A loop phenylalanine set between two glycines is the most distinctive residue of this site on a HutD-family protein from Rhodospirillales.

Target sequence: MSRMKVLGPKDYQRMPWKNGQGMTTEIARFPADGFGRFQWRVSIADVVSAGAFSAFTGYDRLIACIEGEGMTLTVDGGPPEAVAREAQPFFFSGDAAVTCDLIGGPTRDFNLIVDRARMGGDMIRLRGGENWAGGADDTIVLVYALRGSVQVHTGDAETRLTEDNTARIDGEAVAVTVGPGAEALISVVTVQDTAEDDGEV

Starting minibinder, 77 residues: MSPVEEFLEDVLKEKGKNADDAFILADEFFKKHLDEGIDTPEEALKVVEEFLEKYKGKDAFFEFFLKKLIKQIKKRI

This is the structural model for those sequences.
């Protein structure tokens, strides 16, 4: 039996922002029914104005622009880092003081946030005819179909993801192929043991 | 005003795009108050349900926040 689960918009949670100017779409989190703290979370967020990012103390983050011209992030007062449609996903610490400036106007970004004490995260963008293989017994892989044809293979199971759907694969190898004009965002969560950390209380 | 009411009023008054902080703060608040026995889950639920009824249709974020909070409190009952 396949260990692949397919999520769609009816499974996502749409969270209005407190200022009422945008939405965050939570694709998945662990624990799935948790409140507040999570071990990992995958989401899509609107960014409509410059300003500070929320801190996620104890977490690592990856971010990629998926709509609009993107933004620049200033991390702990360092040089501006571009998060634009053609850039690779950007890694930064959730502990950092982060501000953003928009490059051209409202933009949307894809986010992976992981509890640094428990796991590592990686994000891969696949485009037009590219393929990717990954996953292992200590990983959770989420394949998000941003546009076009995205195929996912695990063991002898196979599915074609429809746009805005996500395949979640726990603890096994996975191969992903995107068709011409297609795009996918792949989140890889790797479970790890680390030294004891008082931040869990 | 009960501690639960005070917390919910503080969440309602905050501005900006900090939805995730509100959820993290709620988790920390309810660990203290419910796990340490300061309030019962039933008492907390009553207050949160009253807030939901009062603010339904008036603040999309706050309504969403209260509904998620109700779900989590019910797990303790």
């Amino acid at each position: 039996m396949s260990r692949m689960k397919v999520l769609g918009p009816k499974d996502y949670q749409r969270m209005p922002w407190k200022n009422g100017q945008g939405m965050t779409t939570e694709i998945a989190r662990f624990p799935a029914d948790g409140f507040g703290r999570f071990q990992w979370r995958v989401s899509i967020a609107d960014v409509v104005s410059a300003g500070a990012f929320s801190a996620f103390t104890g977490y690592d983050r990856l971010i990629a622009c998926i709509e609009g011209e993107g933004m620049t992030l200033t991390v702990d007062g360092g040089p501006p880092e571009a998060v634009a449609r053609e850039a690779q996903p950007f890694f930064f610490s959730g502990d950092a003081a982060v501000t953003c400036d928009l490059i051209g106007g409202p933009t949307r970004d894809f986010n992976l946030i992981v509890d640094r004490a428990r796991m590592g995260g990686d994000m891969i963008r696949l485009r037009g005819g590219e393929n990717w293989a990954g996953g292992a017994d200590d990983t959770i892989v989420l394949v998000y179909a941003l546009r076009g044809s995205v195929q996912v293979h695990t063991g002898d199971a196979e599915t074609r993801l429809t746009e805005d759907n996500t395949a979640r694969i726990d603890g096994e190898a996975v191969a992903v192929t995107v068709g011409p004009g297609a795009e996918a965002l792949i989140s890889v969560v790797t479970v790890q043991d680390t030294a004891e950390d008082d931040g869990e209380v | 005003m009960s501690p639960v009411e005070e917390f919910l009023e503080d969440v309602l008054k905050e501005k900006g795009k900090n939805a995730d902080d509100a959820f993290i703060l709620a988790d920390e608040f309810f660990k203290k108050h419910l796990d340490e026995g300061i309030d019962t889950p039933e008492e907390a639920l009553k207050v949160v349900e009253e807030f939901l009824e009062k603010y339904k249709g008036k603040d999309a974020f706050f309504e969403f926040f209260l509904k998620k909070l109700i779900k989590q409190i019910k797990k303790r009952i």

Every structure here is computed, and each outcome rests on a prediction model's score for the interface, not on a measurement. Each candidate makes changes to the baseline, the best binder design so far.

What happens with p.Gly16Asn, in a binder loop, together with p.Ala22Met, in helix 2? Predicted affinity rises, and both changes enter the baseline. The starting design has no reliable placement on the target, but now Met22 rests against target Phe35, while Asn16 grazes target Lys18 and Asn19. The longer hydrophobic side chain may provide a foothold, though neither change can be credited alone.

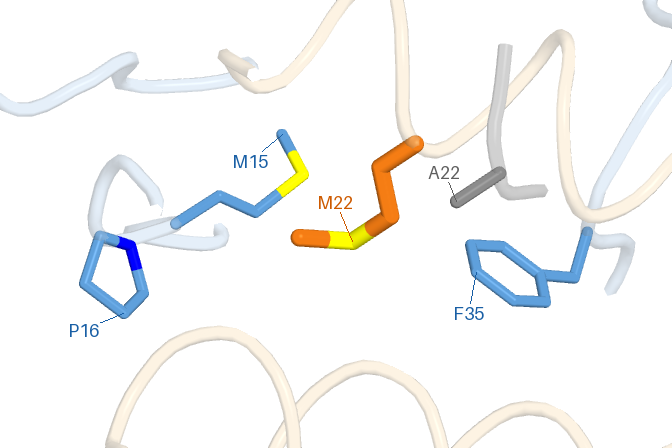
The p.Ala22Met change, with the old side chain in gray, the new one in orange, and target Met15, Pro16 and Phe35 in blue. These views use one predicted model apiece and draw its polar contacts as dashes; the text goes by what most predictions agree on, which may be fewer bonds.

How does helix 2 take p.Asp20Phe with p.Ile24Lys? This candidate is predicted to bind far more weakly and is dropped. In the baseline, Asp20 forms salt bridges with target Arg41 and Arg61 and touches target Phe56, while Ile24 skims target Ser54 and Ala55. The candidate cannot be placed with confidence. Losing the negative charge beside the arginines is a likely cause, but the lysine may contribute.

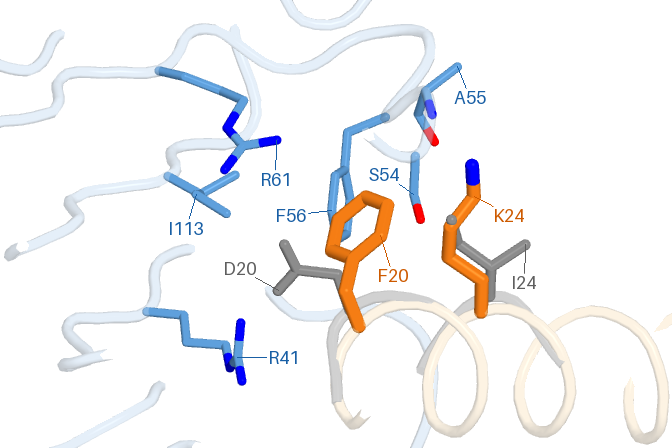
The p.Asp20Phe and p.Ile24Lys changes, laid onto the baseline pose near target Arg41, Ser54, Phe56 and Arg61.

What does p.Phe65Met do in helix 4? Predicted affinity is essentially unchanged, so the baseline keeps Phe65. Both side chains lie against target Phe35, suggesting that a long, flexible hydrophobic group can stand in for the ring.

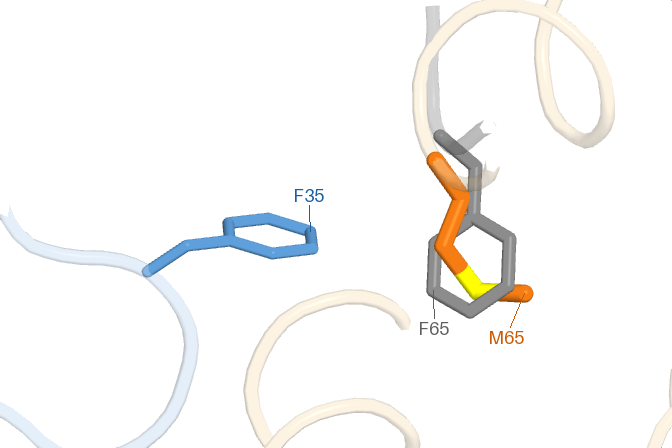
The p.Phe65Met change beside target Phe35.

And p.Phe30Lys, in helix 2? It comes out behind in the prediction and is set aside. Binder Phe30 only brushes target Phe35, yet with lysine the binding arrangement becomes uncertain. So slight a contact hardly explains the result; the ring may instead support the binder's own fold.

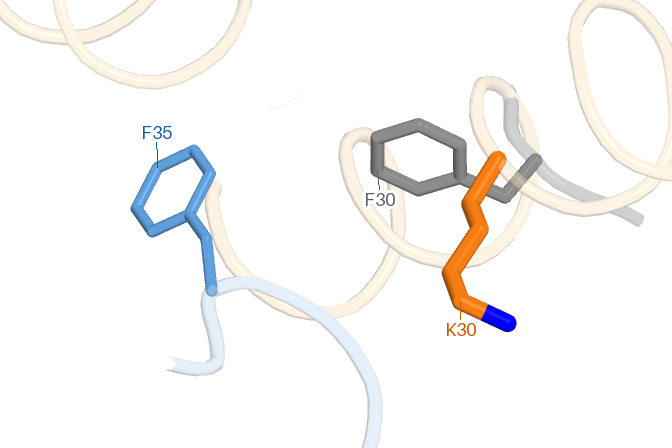
The p.Phe30Lys change beside target Phe35.

What follows from p.Ala26Lys, one turn earlier? Predicted affinity falls steeply, and Ala26 stays. Its methyl group sits against target Phe35, whereas the lysine candidate finds no dependable fit. A long, charged side chain probably suits neither the space nor the nonpolar surface.

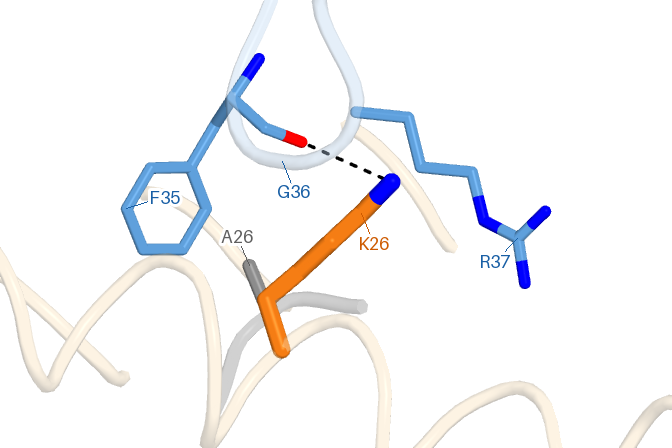
The p.Ala26Lys change with target Phe35, Gly36 and Arg37.

How do p.Asn18Gln in the loop and p.Asp20Leu in helix 2 fare together? The pair is far inferior by the score and is discarded. Baseline Asn18 lies against target Trp17, and Asp20 pairs with the target arginines; after the changes, no convincing complex emerges. Removing the aspartate is again a plausible cause, but again a second change prevents a firm attribution.

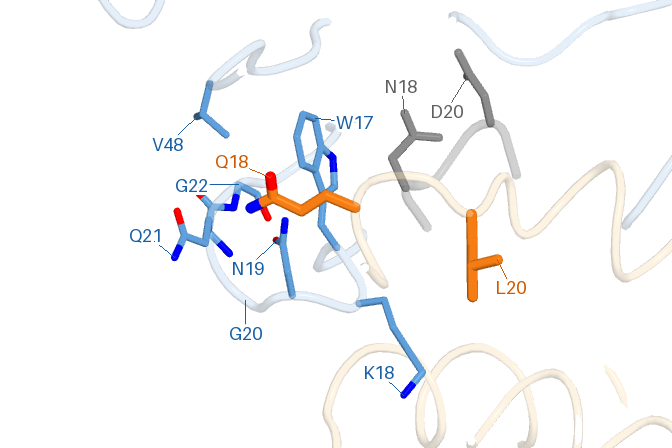
The p.Asn18Gln and p.Asp20Leu changes, laid onto the baseline pose near target Trp17, Lys18, Asn19 and Gln21.

What is the effect of p.Gln72His in helix 4? The candidate is predicted to bind more tightly and becomes the baseline. Histidine keeps glutamine's contacts with target Gly34 and Phe35 but gives up its hydrogen bond to the backbone of target Asp33. Meanwhile, binder Lys71 gains a salt bridge with that aspartate, so the benefit may be indirect.

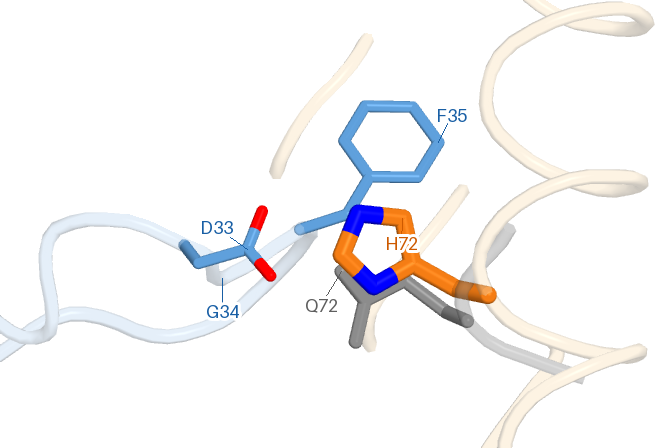
The p.Gln72His change with target Asp33, Gly34 and Phe35.

What about p.Phe65Ser in the same helix? This is expected to be a much weaker binder, so Phe65 remains. With serine replacing the ring that meets target Phe35, the model cannot settle on a placement. A small polar group presumably lacks the hydrophobic surface that phenylalanine and methionine both offer.

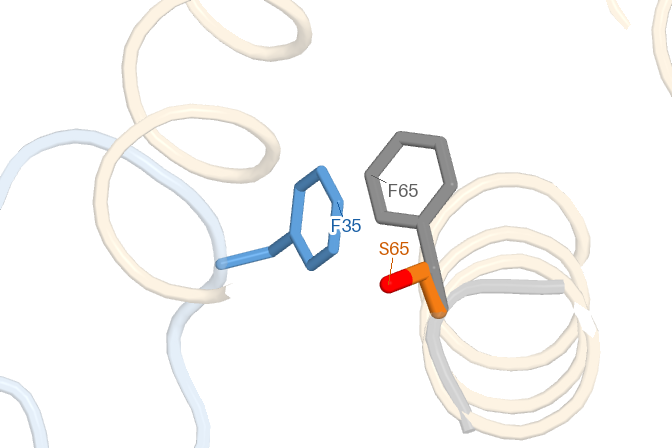
The p.Phe65Ser change beside target Phe35.

How does p.Phe65Val compare with the baseline? It comes out far behind in the prediction and is not kept. Here too, a defined contact with target Phe35 gives way to an uncertain complex. Valine is hydrophobic but short and branched, so the position seems to need reach as well as nonpolar character.

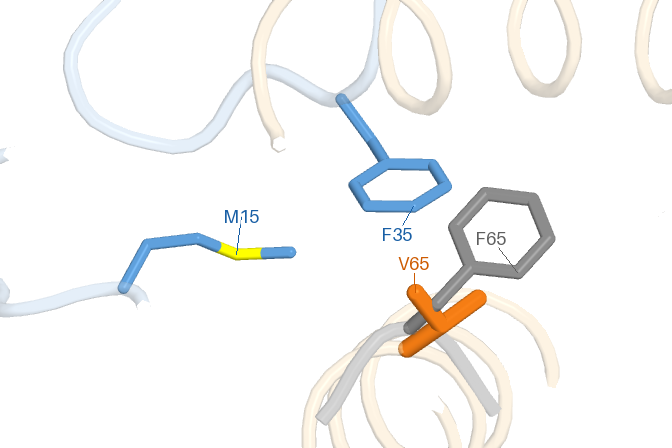
The p.Phe65Val change with target Met15 and Phe35.

What does p.Lys17Tyr do in the binder loop? Predicted affinity rises sharply, and Tyr17 joins the baseline. Both residues lie against target Lys18 and share a backbone-to-backbone hydrogen bond with it. Elsewhere, the backbone of binder Val11 gains a hydrogen bond to that lysine, and binder Phe23 gains contact with target Arg29. Tyrosine may relieve repulsion between positive charges while giving the lysine's hydrocarbon stem a flat surface.

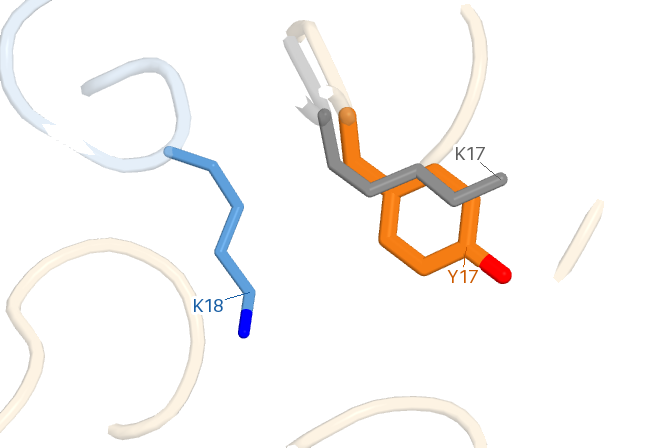
The p.Lys17Tyr change beside target Lys18.

Where does p.His72Val leave the design? It is about level by the score, and His72 is retained. Histidine contacts target Gly34 and Phe35, whereas valine only just reaches the latter. Close packing from this helix 4 position therefore appears dispensable.

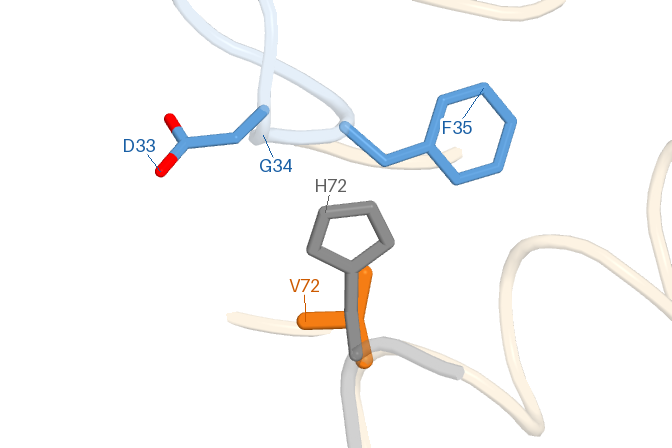
The p.His72Val change with target Asp33, Gly34 and Phe35.

What comes of p.Asn16Leu in the loop? The candidate is predicted to bind much more weakly, leaving the baseline intact. By now binder Asn16 forms a hydrogen bond with target Gln21. Leucine's side chain cannot do so and merely grazes target Lys18, which suggests that the polar amide matters.

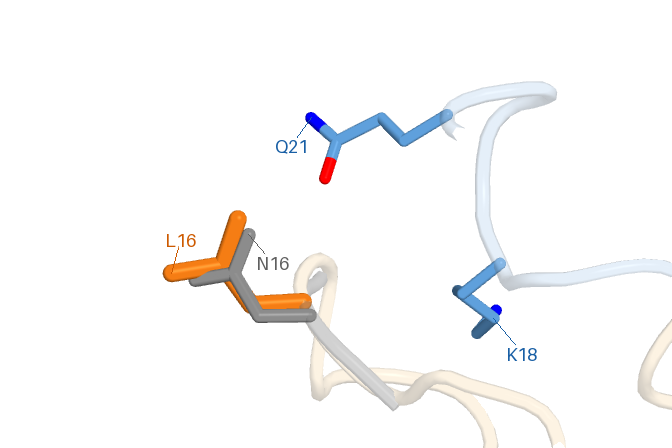
The p.Asn16Leu change with target Lys18 and Gln21.

And p.Lys15Tyr, next door? Predicted affinity falls, so Lys15 stays. Tyrosine preserves the hydrogen bond from the binder backbone to target Asn19 and adds packing against that residue, but binder Val11 loses its backbone hydrogen bond to target Lys18. The added contact may come at the cost of the loop's wider fit.

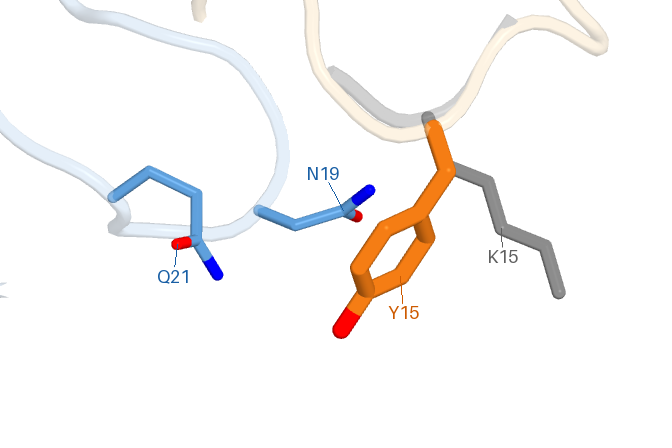
The p.Lys15Tyr change with target Asn19 and Gln21.

How does helix 2 respond to p.Phe23Leu? The candidate is far inferior by the score and is dropped. Binder Phe23 nestles among target Met15, Arg29, Phe35, Gly36, Phe38 and Arg41, while the leucine version has no trustworthy placement. A broad, flat ring probably fills this space, and complements its aromatic and arginine neighbors, as a smaller branched group cannot.

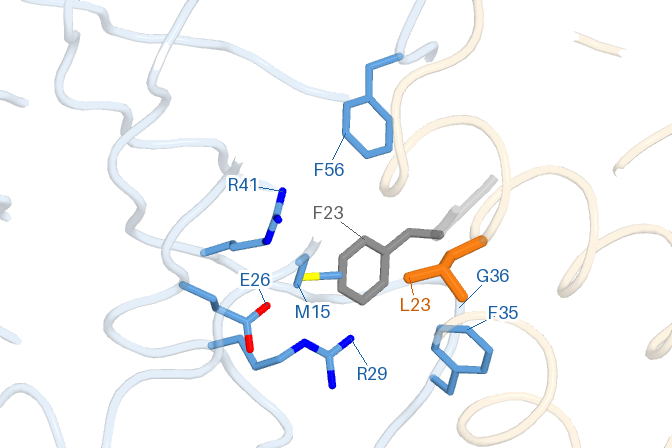
The p.Phe23Leu change, laid onto the baseline pose among target Met15, Arg29, Phe35, Gly36 and Arg41.

What does p.Lys68Gln bring to helix 4? It comes out ahead in the prediction and is carried forward. Old and new side chains both lean on target Phe35, so the contacts alone do not explain the gain. A neutral amide may be easier to bury beside the ring than a positive charge.

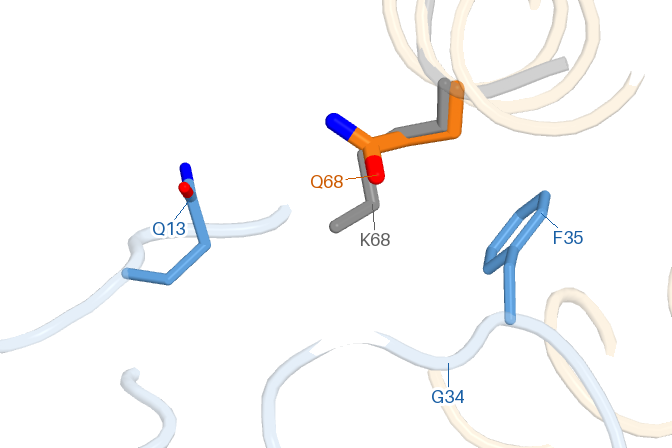
The p.Lys68Gln change with target Gln13, Gly34 and Phe35.

What happens with the neighboring p.Leu69Tyr? Predicted affinity falls a long way, and Leu69 is kept. Tyrosine still touches target Phe35, as leucine does, but binder Lys15 and Asn16 lose their hydrogen bonds to target Asn19 and Gln21, and binder Ala19 parts from target Thr24. The extra bulk may tilt the binder and loosen another part of the interface.

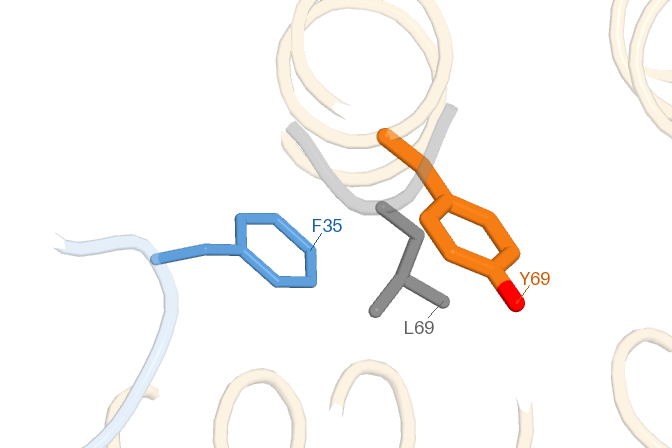
The p.Leu69Tyr change beside target Phe35.

How does p.Ala26Leu fare in helix 2? It is expected to make a far weaker binder and is not adopted. Leucine meets target Gly36 instead of Phe35. Binder Phe30 gains contact with target Phe35, but binder Met22 and Phe23 lose theirs, and binder Asp27 leaves target Gly36. Together with the lysine result, this points to a size limit regardless of charge.

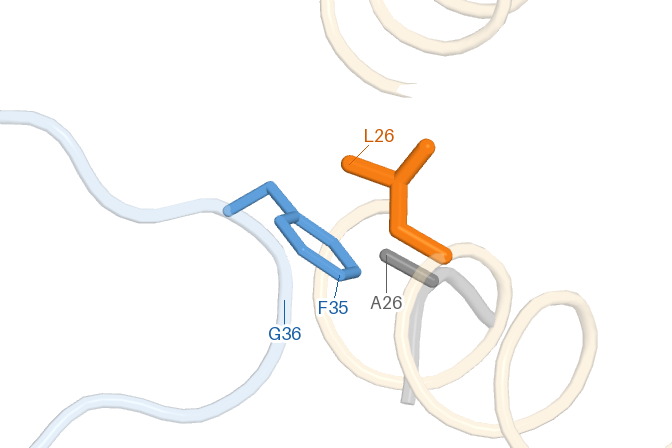
The p.Ala26Leu change with target Phe35 and Gly36.

The best design overall carries p.Gly16Asn, p.Lys17Tyr, p.Ala22Met, p.Lys68Gln and p.Gln72His. It is predicted to bind far more tightly than the start, with a confidently modelled interface.

Final sequence: MSPVEEFLEDVLKEKNYNADDMFILADEFFKKHLDEGIDTPEEALKVVEEFLEKYKGKDAFFEFFLKQLIKHIKKRI

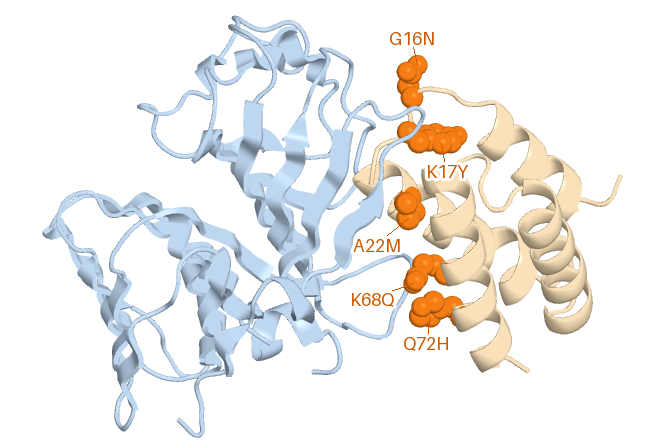
The whole final complex, with the target in pale blue, the binder in pale orange and side chains that differ from the start as orange spheres.

The predictions favor a binder that cradles target Phe35 between helices 2 and 4, using Met22, Phe23, Ala26, Phe65, Gln68, Leu69 and His72. Within that cradle, they prefer an aromatic ring at position 23, a small side chain at 26, a long hydrophobic one at 65, glutamine over lysine at 68 and leucine over tyrosine at 69. Position 72 accepts histidine or valine.

They also favor a binder loop whose backbone forms hydrogen bonds with target Lys18 and Asn19, with asparagine at 16 to meet target Gln21 and tyrosine at 17 beside target Lys18. An acidic side chain at binder position 20, facing target Arg41 and Arg61, appears worth keeping, although it is never changed alone. On the binder, the predictions argue against added bulk at 26 or 69, short side chains at 65, leucine at 16 or 23, lysine at 30 and tyrosine at 15.